# Changes to a minibinder against FliS

The target is the flagellar secretion chaperone FliS from Gammaproteobacteria.

Target sequence: MNSQLAVDSYAQVHRSSAVESASPHKLICMLFDGALERIAQAKGAMEYGNIEMKGGKINSAITIVGGLRESLDPDQGGDIAENLDALYIYIQNILMKAHLENNPEKLDEAAHLLNELRSAWAQIGE

Starting binder sequence: VDKEAIREVVENGEDGYELMKEVVKEVVEFLMKYKDNPEALAELIAQLFGGKELYDSARDRVLN

Co-folded model of the target and the binder:
């Protein structure tokens, strides 16, 4: 492959592969980080009294946690996949309650559980 | 942790934060078995995850 084709391929791979070439381990980290970011934004919106932004960010966090759930293979993953799924369902439940009850403590609880998982996941990839 | 207690909290929408912290601890302890073993990590990922759905979810998150 000549140098011009290699340069073009590198630029295309670099730009499009920020997601596509990410390892499964990194993809999971990105989902945890995304959910945590939305929870933090929802908490800020709650403090400002911005109900629309609060709901939007909570819904986004619930959706991202849904992606973590959909990534699990219940037939192959055994007890750990079952425990992860239960944690994710619980997190989705308390995020919904945080919105309905305008309860920042539920946001803190969701963030704590997610952050513990994210921290452990990051460590096993090192 | 008691699987029946976990199921009760999840299915009934009950407050179970202290129980879920114990569940996290068990998951973390399991994951730490793979800390320094990349081959075992790849096998864990293949066992736990469907791959395609994970990739699609991450892509949607990053692009949206």

All structures and effects on binding described here are computed predictions, not laboratory measurements.

## M32P

M32P, in the binder's second helix, is predicted to be harmful. The methionine rests against target A120, whereas proline only grazes target I124, and binder Q47 loses its hydrogen bond to the backbone of target Q76. Proline has little reach and cannot donate a backbone hydrogen bond, so it may also unsettle the helix. The starting design is retained.

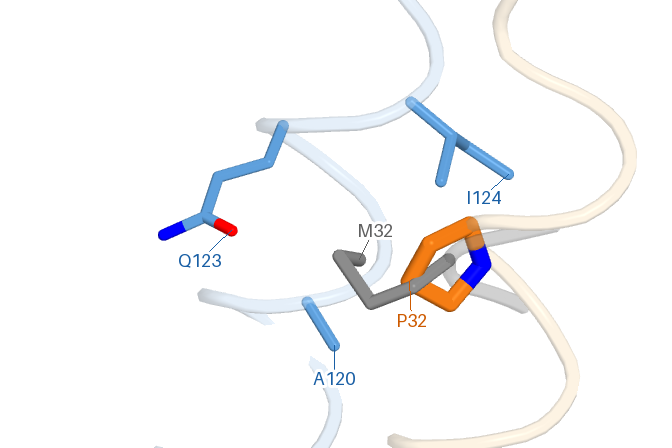
M32P near target A120, Q123 and I124, with the old side chain gray, the new one orange and target residues blue. Only one of the repeated predictions is pictured each time, with dashes for its possible hydrogen bonds; the text counts only contacts that most of the models share.

## I45V

With I45V in the third helix, predicted binding is essentially unchanged. The smaller side chain still meets target W121 and trades target H25 for P24, while binder Q47 loses its hold on target Q76. Either branched hydrophobic residue seems adequate beside the tryptophan. The change is not kept.

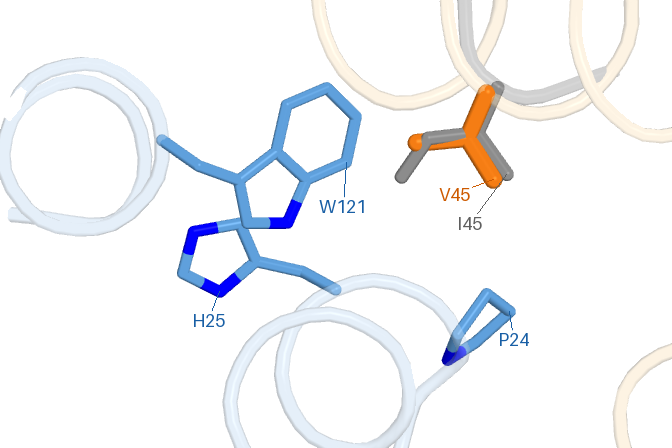
I45V with target P24, H25 and W121.

## M32F

M32F is predicted to be harmless, though no real gain. Phenylalanine preserves methionine's contact with target A120 and extends to Q123 and I124. There appears to be room for a ring, but little reward for covering more of this end of the target helix. Methionine stays.

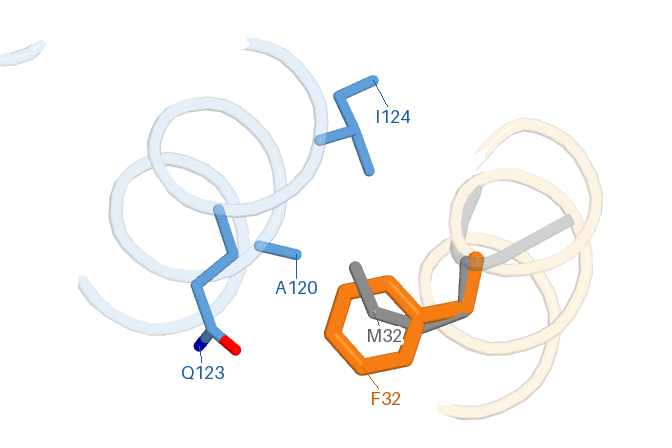
M32F beside target A120, Q123 and I124.

## K21L

K21L, in the second helix, leaves predicted binding about the same. Lysine lies against target H112, and leucine meets target L113 instead. Binder V10 also gains a backbone hydrogen bond to target N93. The new interactions may simply offset the lost one, and the change is set aside.

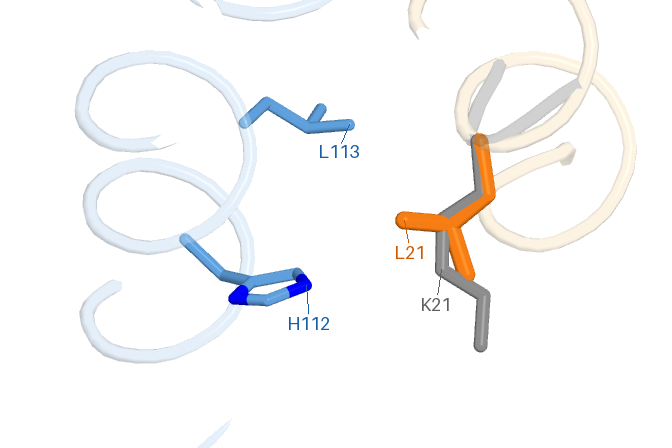
K21L with target H112 and L113.

## A58V

Predicted binding is improved by A58V in the fourth helix. Alanine reaches only target L27, while valine spans target L27, M30 and L31. Binder V62 also picks up target L31, although binder Y55 and R59 lose contact with target L27 and V19, respectively. Valine's extra carbons probably fill this hydrophobic patch more completely. The A58V design becomes the best design so far.

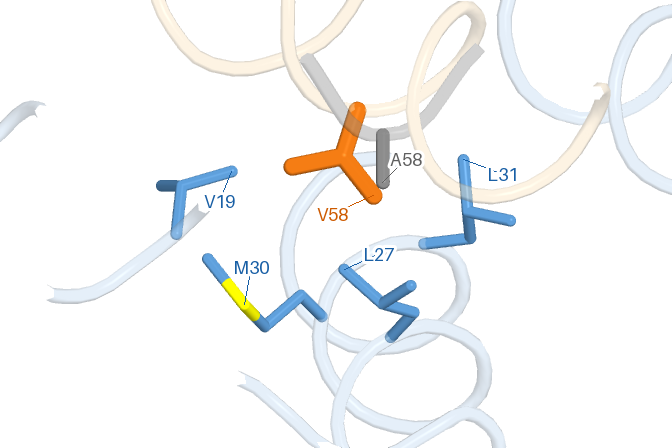
A58V among target V19, L27, M30 and L31.

## L63R

Adding L63R to the A58V design reduces predicted binding. Leucine, near the end of the fourth helix, touches target V19, but arginine finds no stable partner. Other interactions disappear too: binder V27 with target I80, binder S57 with target L31, and the backbone hydrogen bond between binder G50 and target S71. A charged side chain is plausibly a poor match for the nonpolar valine. Leucine stays.

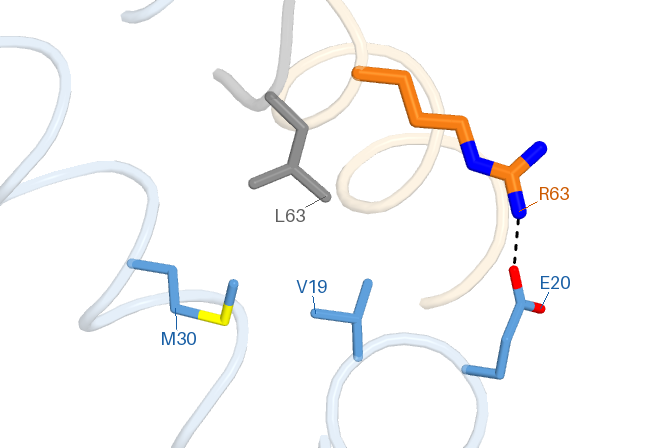
L63R near target V19, E20 and M30.

## V58I

V58I is predicted to be harmful. Isoleucine holds on to target L31 but gives up valine's contacts with target L27 and M30. Binder Y55 regains target L27, while binder L54 loses it and binder S57 parts from target L31. The fit seems sensitive to size: alanine may underfill the space, and isoleucine may push its neighbors out of place. Valine is retained.

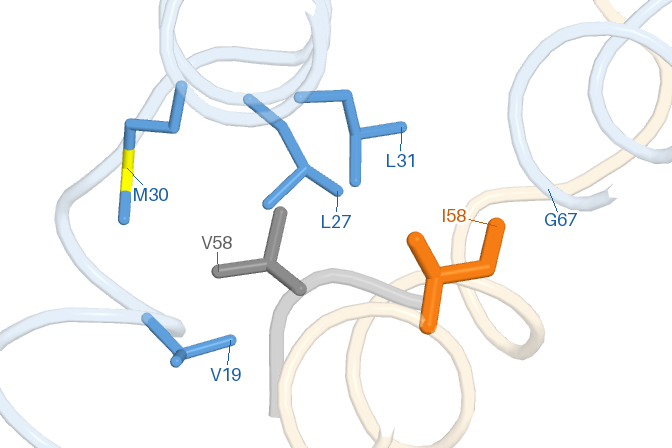
V58I among target V19, L27, M30, L31 and G67.

## L63Y

Predicted binding is roughly unchanged by L63Y. Tyrosine maintains leucine's contact with target V19 and adds M30. Set beside the arginine result, this suggests that the position needs a nonpolar surface, whether aliphatic or aromatic, and gains little from extra bulk. The change is not carried forward.

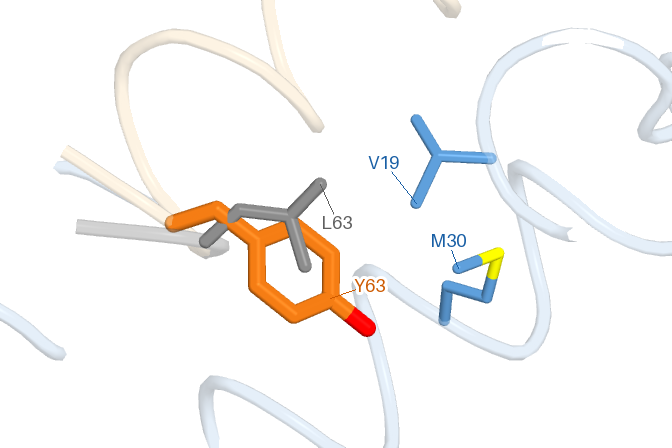
L63Y beside target V19 and M30.

## S57V

S57V, in the fourth helix, is predicted to be helpful. Serine and valine both sit against target L31 and G67, so the difference may be chemical: a leucine and the surface left open by a glycine should suit methyl groups better than a hydroxyl. Elsewhere, binder I45 gains target I28, while binder L31, M32 and L54 lose target I124, A120 and S71, respectively. The best design so far now carries S57V+A58V.

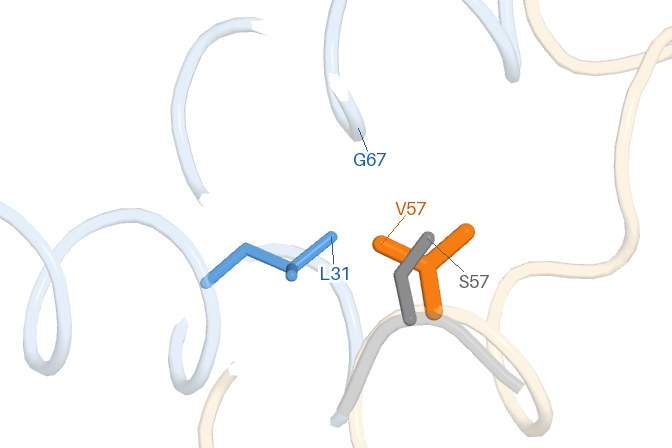
S57V against target L31 and G67.

## A42I

Made on S57V+A58V, the third-helix change A42I reduces predicted binding. Neither alanine nor isoleucine touches the target consistently, and the only other difference is that binder L54 regains target S71. The contacts do not explain the loss. Alanine stays.

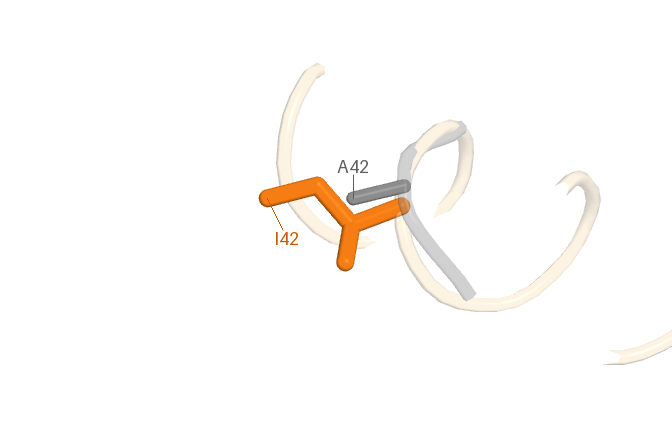
A42I, with no target residue near enough to be drawn.

## Y17F

Y17F, early in the second helix, is predicted to be harmless. Both rings lie against target E109, H112 and L113, and the backbone hydrogen bond to target Y90 persists. The binder tyrosine's hydroxyl therefore seems dispensable, but removing it brings no advantage and the change is not adopted.

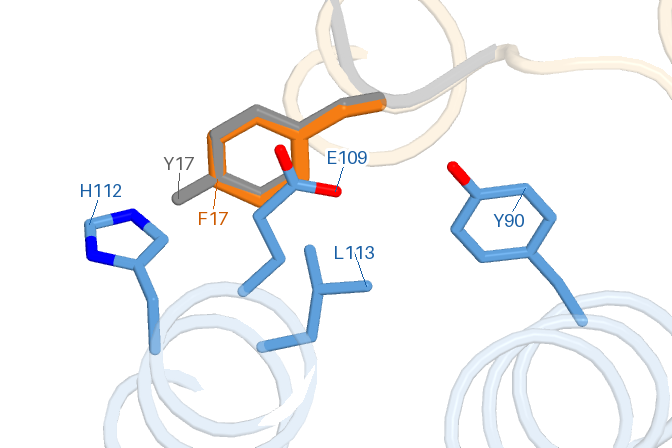
Y17F with target Y90, E109, H112 and L113.

## G51Y

Predicted binding is reduced by G51Y, in the loop between the third and fourth helices. Glycine forms a backbone-to-backbone hydrogen bond with target S71. Tyrosine instead bonds to the backbone of target A22 and leans on P24 and L27. Binder E53 and L54 now touch target S71, but binder R61 loses target I64 and G67. Glycine's flexibility may permit a loop shape worth more than these new contacts, and it is retained.

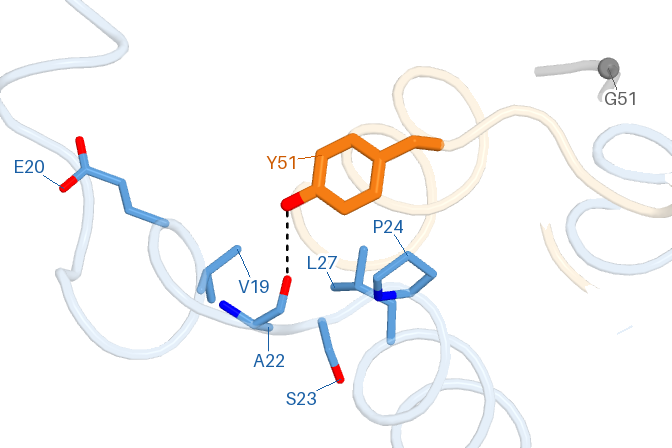
G51Y near target A22, P24 and L27, with the old binder superimposed on the new pose.

## V62I

V62I, in the fourth helix, makes little difference to predicted binding. Isoleucine keeps target L31 and I64 and reaches G34, but the backbone hydrogen bond to target R38 is gone. An extra carbon appears easier to accommodate here than at binder position 58. The best design so far keeps valine.

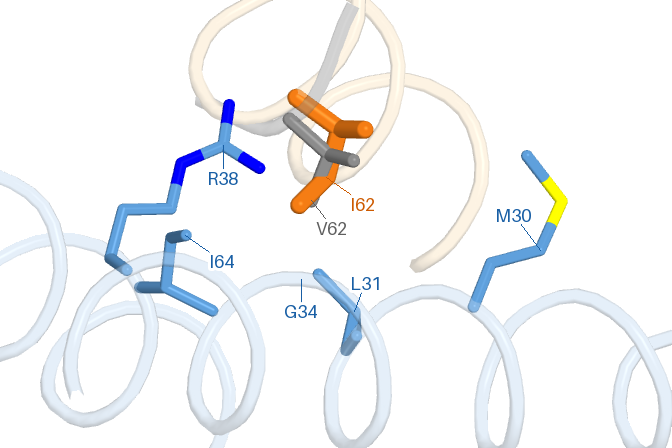
V62I among target M30, L31, G34, R38 and I64.

## Q47S

Q47S, in the third helix, is predicted to be harmless. Glutamine lies along target Q76 and hydrogen-bonds to its backbone, whereas the shorter serine only brushes target D73, Q76 and G77. That bond to the target loop apparently contributes little, in line with its loss in I45V. The change is not kept.

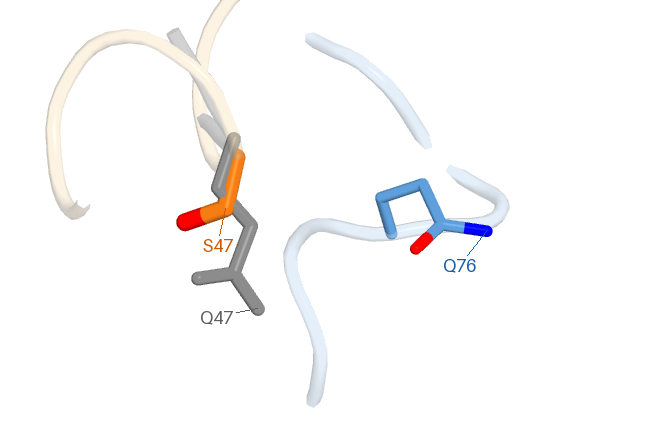
Q47S beside target Q76.

## F49Y

With F49Y in the loop after the third helix, predicted binding is about unchanged. The ring remains against target I28, S71 and W121 and adds L72, while binder R61 loses target I64. This largely hydrophobic site seems to accept a hydroxyl without rewarding it. Phenylalanine stays.

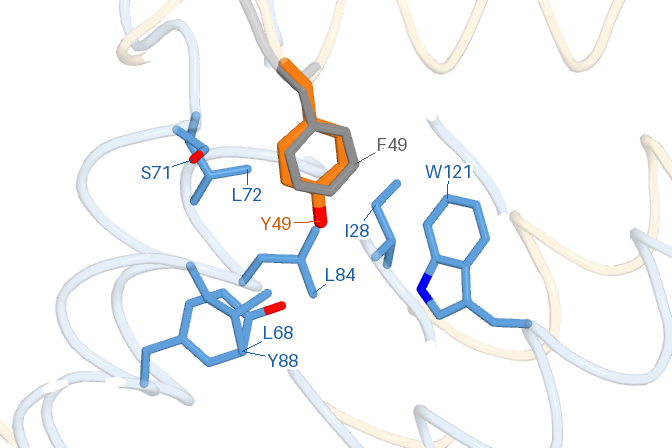
F49Y among target residues including I28, S71, L72 and W121.

## K52R

The loop change K52R leaves predicted binding essentially unchanged. Both residues rest against target E70 and share a backbone hydrogen bond with it, and arginine adds a salt bridge to the same glutamate. Competition from water may limit the value of that charge pair. Lysine is retained.

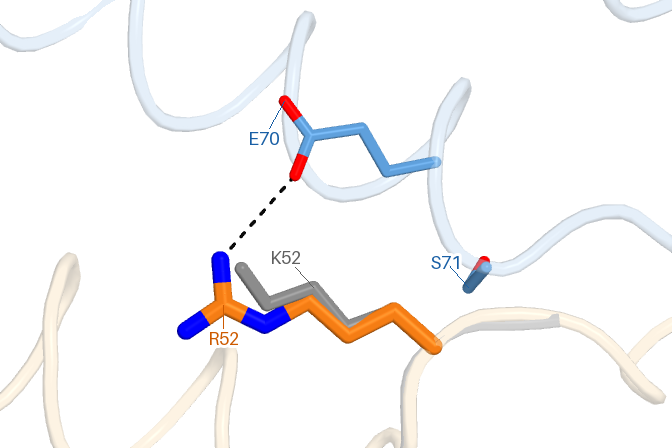
K52R with target E70 and S71.

## S57V+A58V

The best design overall carries S57V+A58V, and its predicted binding is greatly improved over the start, with a confidently modelled interface.

Final binder sequence: VDKEAIREVVENGEDGYELMKEVVKEVVEFLMKYKDNPEALAELIAQLFGGKELYDVVRDRVLN

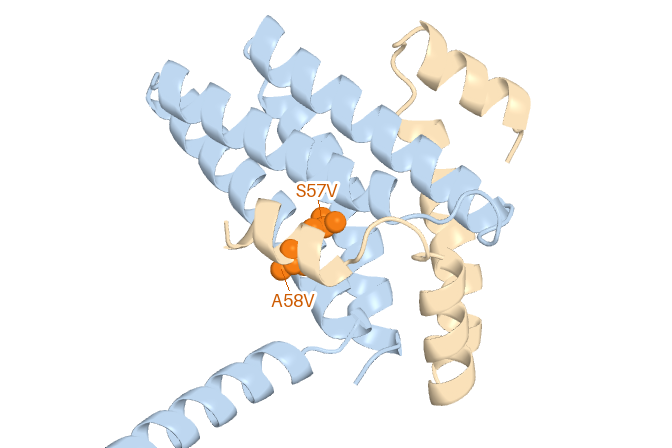
The final complex, with the target pale blue, the binder pale orange and the side chains of S57V+A58V as orange spheres.

## What the predictions favor against FliS

The predictions favor a broad, mostly hydrophobic interface. In the binder's second helix, an aromatic ring at position 17 and nonpolar M20, V23, V24 and V27 cover the target surface around L84, L87, Y90, L113 and L117. Binder L31, I45 and an aromatic residue at 49 gather around target W121. Several of these positions were never varied, so their roles are inferred from contacts alone.

The predicted gains come from the fourth helix, where valines at 57 and 58 meet target L27, M30, L31 and G67. Size matters at 58, with valine preferred over both alanine and isoleucine. Leucine or tyrosine suits binder position 63 in the A58V design, and glycine is favored over tyrosine at 51, in the loop whose backbone pairs with target E70 and S71.

The predictions argue against proline at binder position 32, isoleucine at 42 and arginine at 63. An added salt bridge or a larger side chain does not by itself improve predicted binding, which benefits most from compact nonpolar residues fitted to the patch around target L31.